Sequence changes in a nanobody designed against an SKP1-like protein

The target is an SKP1-like protein from Solanaceae, possibly a single domain of it, with the sequence: MASTTEQKKMLILKSSNGDEFEIEESVAVQSITIKNMVEDDYTIIPLPNVDTQTLIKITEYMMKHAVEKTNTNEEEIETFDKEFVNGKSYRDLFELILAANYLDIKDLLDLLCQSIADRIKNKSANAVKKIFNITSDYSTEEEEEKIQVSERQSEGSQHFQSLSEIAR

The binder is a 118-residue nanobody that starts as: EVQLVESGGGLVQPGGSLTLSCAASGFTFSLYSMAWYRQAPGKKRELVAGVDTSGGTEYMDSVKGRFTISRDNAKNSVYLQMNSLRAEDTAVYYCAARLSGLRTFNYWGQGTLVTVSS

The site on the target combines a helical surface, including I56, T59, E60, M63, K64 and F80, with the strand from D19 to E22. Numbering is sequential along each chain and follows no antibody scheme. All complexes described here are modeled, and the binding outcomes are predictions drawn from them, not measurements. Each candidate is compared with its parent sequence, the best design so far.

The first candidate carries S100L and R103L in CDR3. S100 grazes target E22 and M63, while R103 forms a salt bridge with target E20. The pair seems strongly unfavorable to predicted binding. No reliable pose emerges, so neither change can be singled out.

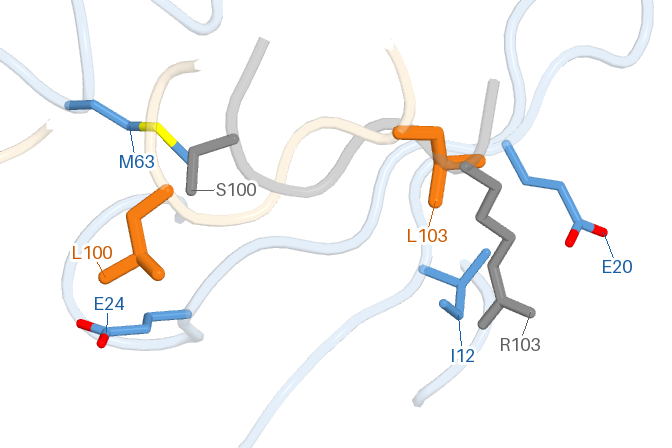
S100L and R103L near target E20, E24 and M63, with old side chains gray, new ones orange and target residues blue. These views use one predicted model apiece and draw its polar contacts as dashes; a bond that most other predictions lack is treated as absent in the text.

L31I and L99I replace two leucines: L31 in CDR1 rests on target E60 and M63, and L99 in CDR3 on target I56, T59 and M63. Predicted binding moves sharply downward, and the binder's placement becomes uncertain. Branching closer to the backbone may fit poorly in at least one position.

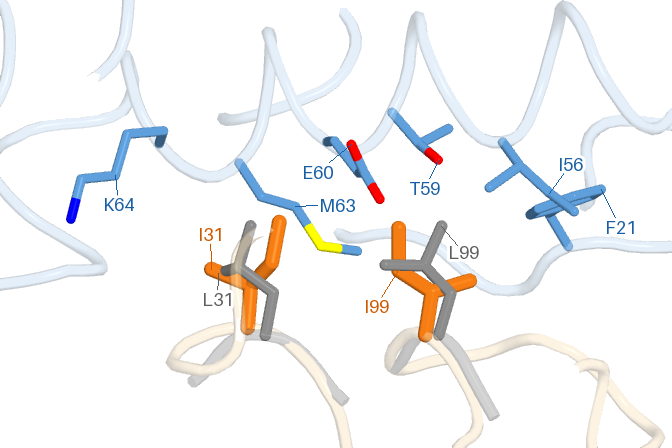
L31I and L99I beside target I56, T59, E60 and M63.

T28N, R103L and N106D come together. T28 hydrogen-bonds to target E60 and touches F80, R103 pairs with target E20, and N106 lies against target I56. Computationally, this binder compares very unfavorably with the parent sequence and has no dependable pose. Removing a positive charge while adding a negative one may suit this acidic site poorly.

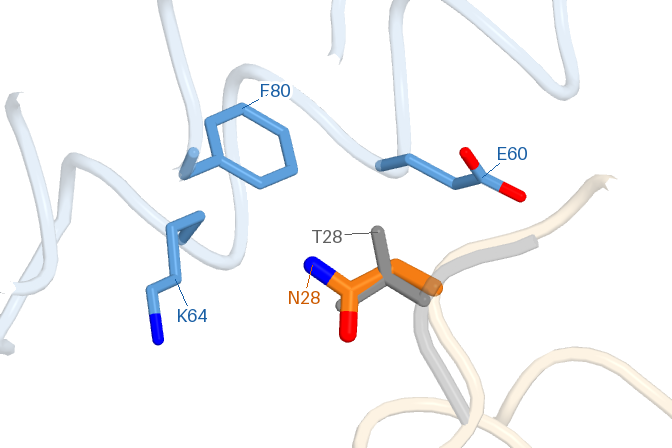
T28N with target E60, K64 and F80.

L99I is next paired with Y107D. L99 sits on target I56, T59 and M63, whereas Y107 only brushes I56. The changes leave predicted binding about as it is and are not kept. I99 retains the leucine's contacts and adds target F21 and E60, while D107 has no stable contact and binder N106 loses target I56. Isoleucine thus appears tolerable at 99, casting suspicion on L31I in the earlier pair.

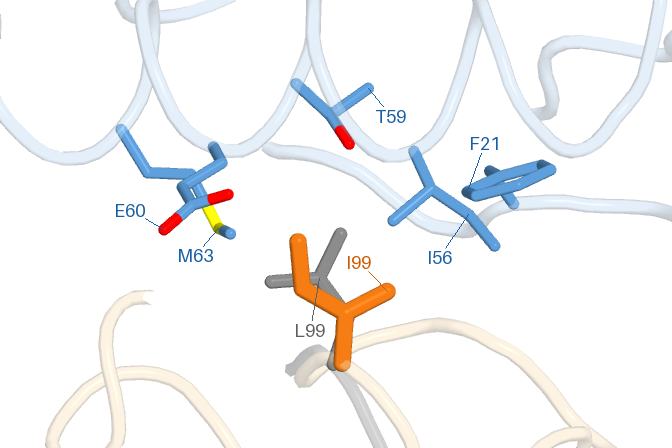
L99I among target F21, I56, T59, E60 and M63.

T28R and G101M alter two hydrogen-bonding residues: T28 bonds to target E60, and G101 pairs backbone to backbone with target E22. The candidate is predicted to be much looser than the parent sequence. Its pose is unresolved, but a side chain at 101 could crowd the strand pairing, or arginine could disrupt the bonds at 28.

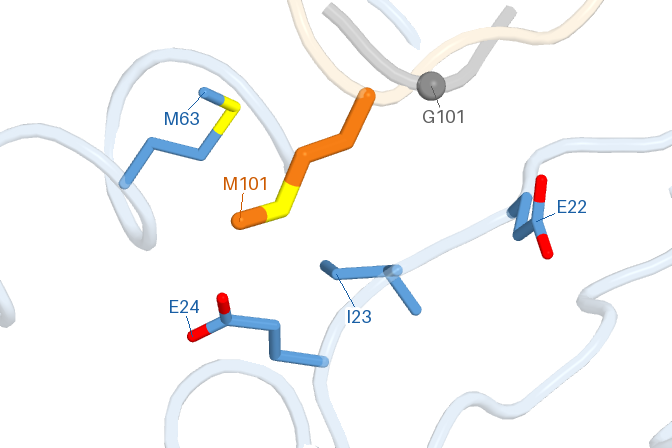
G101M near target E22, I23, E24 and M63.

L31W and R103Y put aromatic rings in place of the leucine on target E60 and M63 and the arginine paired with target E20. Together they seem inconsequential for predicted binding, and the parent sequence stays. W31 additionally reaches target K64, Y103 makes a backbone hydrogen bond with E20 in place of the salt bridge, and binder T28 loses one bond to E60. Gains and losses may cancel.

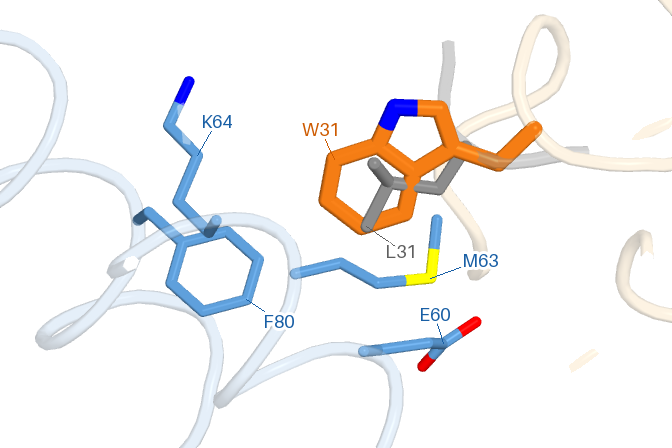
L31W against target E60, M63, K64 and F80.

G101K and N106V replace the glycine bonded to target E22 and the asparagine on target I56. The predicted direction of binding is downward, with no trustworthy pose. Although lysine might complement nearby glutamates, the close backbone approach may matter more; the valine could also be responsible.

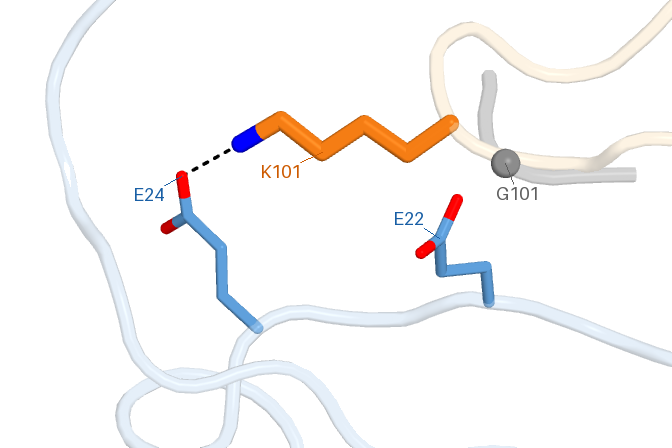
G101K beside target E22 and E24.

L31T and L102Y change the leucine on target E60 and M63 and the leucine on target F21 and I56. In the computation, this binder fares far worse than the parent sequence and cannot be placed with confidence. Threonine offers less nonpolar surface, and tyrosine may be too bulky where strand meets helix.

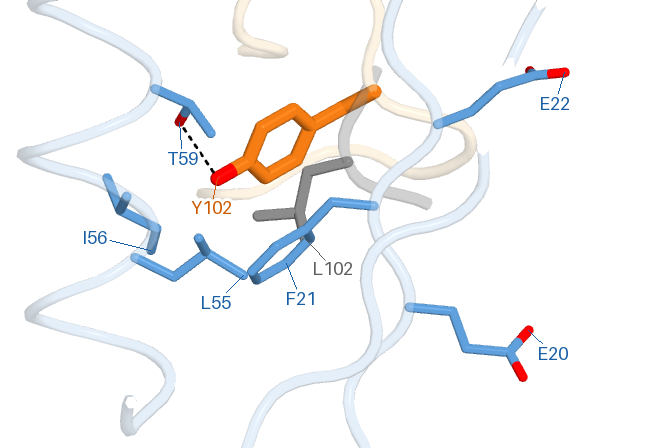
L102Y near target F21, L55, I56 and T59.

L31F is combined with F105Y. L31 contacts target E60 and M63, while F105 has no consistent partner on the target. The changes greatly strengthen predicted binding, and this candidate becomes the parent sequence. F31 covers target E60, M63 and now K64, while Y105 remains out of steady contact. A ring lying across methionine and the aliphatic stems of the charged residues is a plausible cause, though L31F is not tested alone.

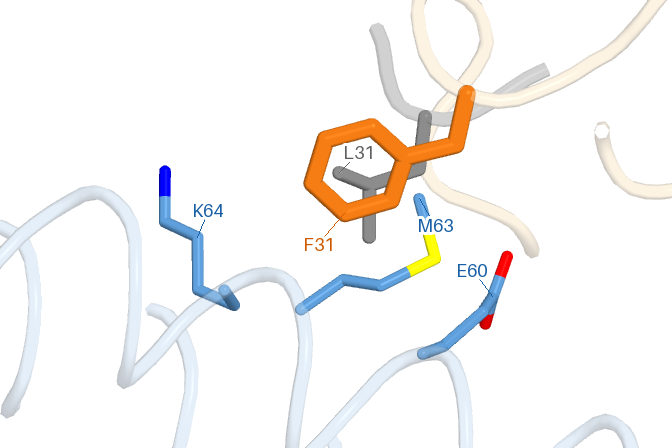
L31F against target E60, M63 and K64.

On this background come F31L, L102I and Y107N. F31 spans target E60, M63 and K64, L102 meets target F21 and I56, and Y107 now hydrogen-bonds to target Q53. Binding is expected to be far looser. No clear pose forms, and any of the three disturbed contacts could contribute.

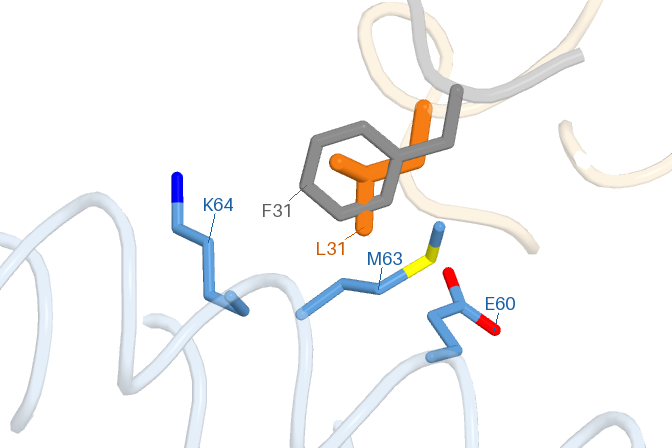
F31L beside target E60, M63 and K64.

F27W and L99F enlarge F27, which skims target E60, and L99, which lies on target F21, I56 and T59. The pair appears highly unfavorable to modeled binding and yields no settled pose. The space at 99 may accommodate leucine or isoleucine but not a ring, although W27 cannot be excluded.

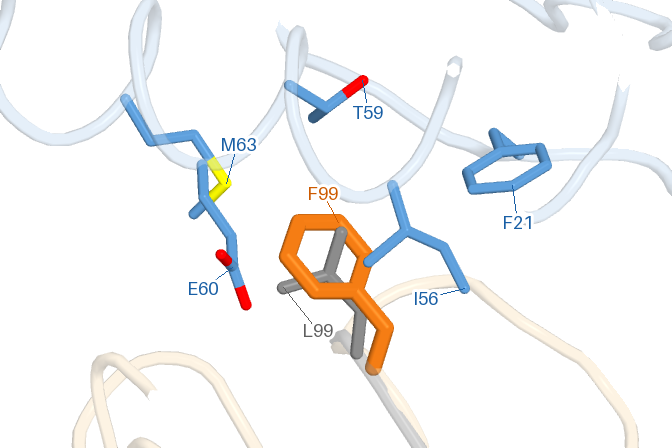
L99F among target F21, I56, T59 and M63.

Y32A and L102R replace a tyrosine that leans on and hydrogen-bonds to target E60, and the leucine on target F21 and I56. Predicted binding falls steeply, leaving the pose in doubt. Alanine removes a ring, and arginine probably brings charge into a nonpolar patch.

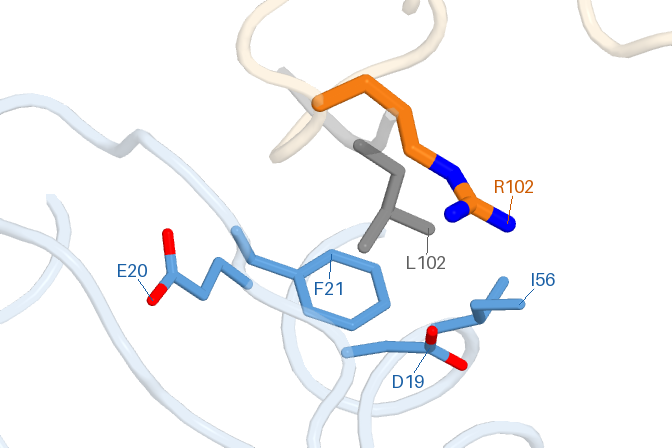
L102R near target D19, E20, F21 and I56.

Y32F and T104N change the same tyrosine, bonded to target E60, and a threonine in marginal contact with target D19. Computationally, this binder compares favorably with the parent sequence and replaces it. F32 now rests on target I56, while N104 remains marginal at D19. The hydroxyl appears dispensable, and nonpolar packing by the ring may explain the gain.

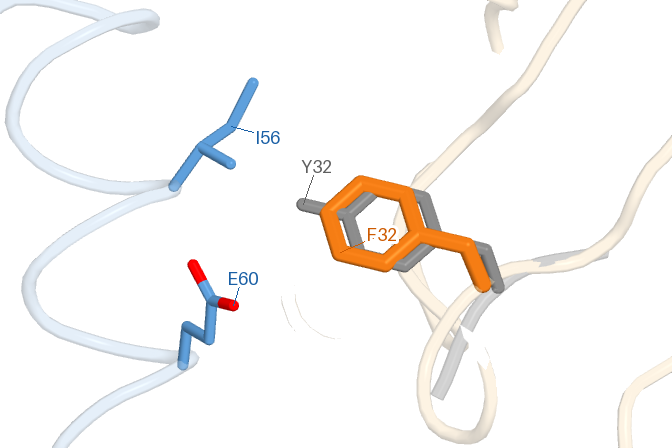
Y32F with target I56 and E60.

G101H and N106T revisit the backbone partner of target E22 and the asparagine against target I56. They greatly weaken predicted binding, and no reliable pose results. As with methionine and lysine, a side chain at 101 may obstruct the strand pairing, though each comes with a second change.

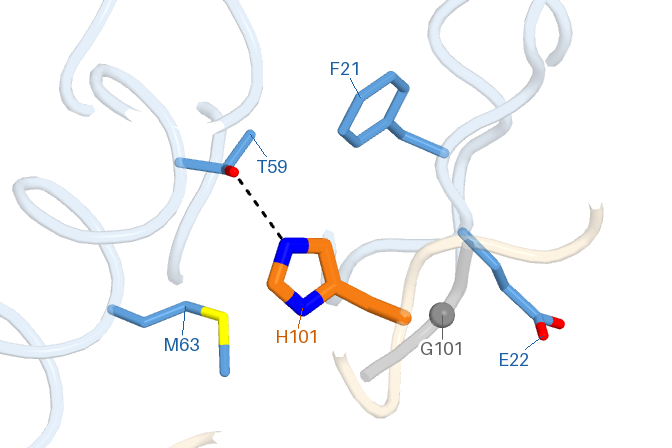
G101H near target F21, E22, T59 and M63.

F27R, F31W and L99V are applied together. F27 grazes target E60, F31 covers target E60, M63 and K64, and L99 contacts target F21, I56, T59 and M63. The candidate is predicted to be much looser. It adopts a different pose: R27 forms a salt bridge with target E83, W31 lies among target K64, E76, T79, F80 and E83 and hydrogen-bonds to E76, and V99 touches target E60. These contacts apparently fail to replace the nonpolar anchoring by L99.

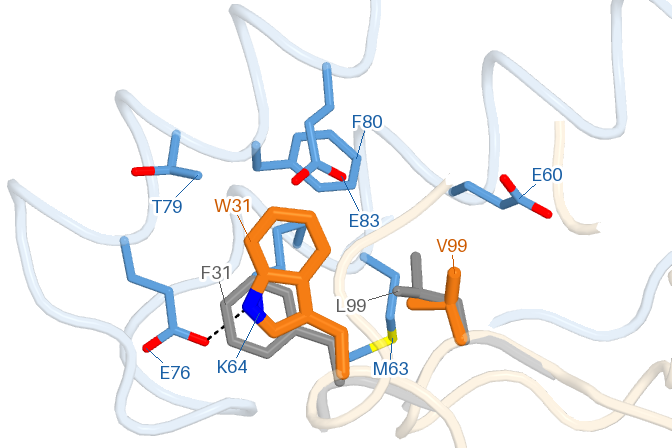
F31W and L99V, with the old binder laid onto the new pose, near target E60, K64, E76, F80 and E83.

S33H, R103K and N104T change a serine without stable target contact, the arginine paired with target E20, and the asparagine brushing target D19. The combination seems favorable to predicted binding and is kept. Neither H33 nor K103 holds a steady contact, and T104 still only brushes D19. The contacts do not explain the gain, but the salt bridge appears unnecessary.

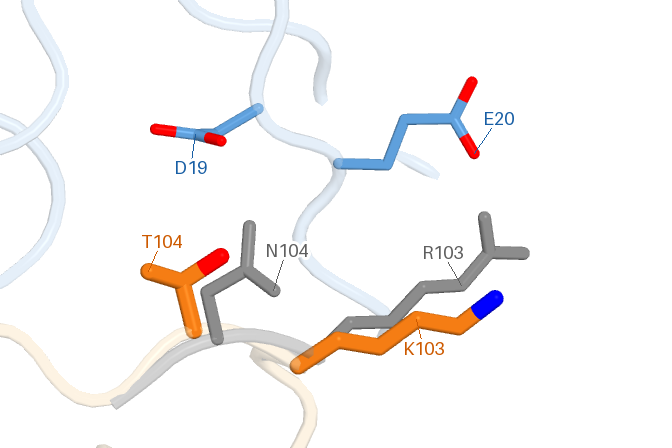
R103K and N104T beside target D19 and E20.

The best design carries L31F, Y32F, S33H, R103K and F105Y and is predicted to bind far better than the start, through a confidently modeled interface. Its sequence is: EVQLVESGGGLVQPGGSLTLSCAASGFTFSFFHMAWYRQAPGKKRELVAGVDTSGGTEYMDSVKGRFTISRDNAKNSVYLQMNSLRAEDTAVYYCAARLSGLKTYNYWGQGTLVTVSS

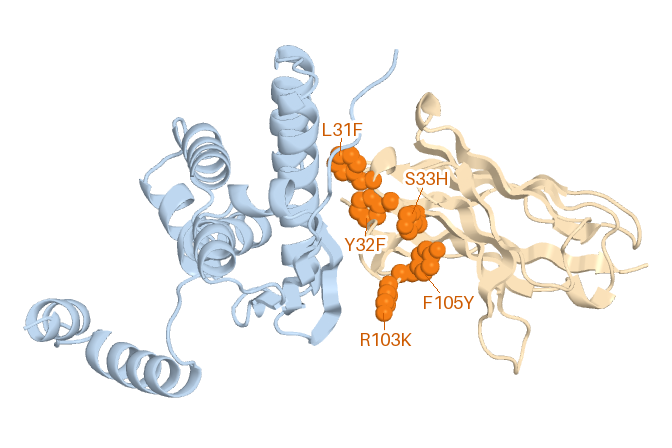
The final complex, with the target pale blue, the binder pale orange and side chains that differ from the start as orange spheres.

The predictions favor a binder that covers target F21, I56 and T59 with medium-sized aliphatic side chains, namely leucine at 102 and leucine or perhaps isoleucine at 99, supported by binder F32 and N106 on I56. They favor phenylalanine at 31 across target E60, M63 and K64, threonine at 28 hydrogen-bonding to E60, and glycine at 101 pairing with the backbone of target E22. Position 103 accepts arginine, lysine or tyrosine and needs no salt bridge, although both candidates with leucine there fare poorly. Because changes come in groups, what to avoid is inferred: side chains at 101, bulk or charge at 102, a ring or the shorter valine at 99, and beta-branched residues at 31.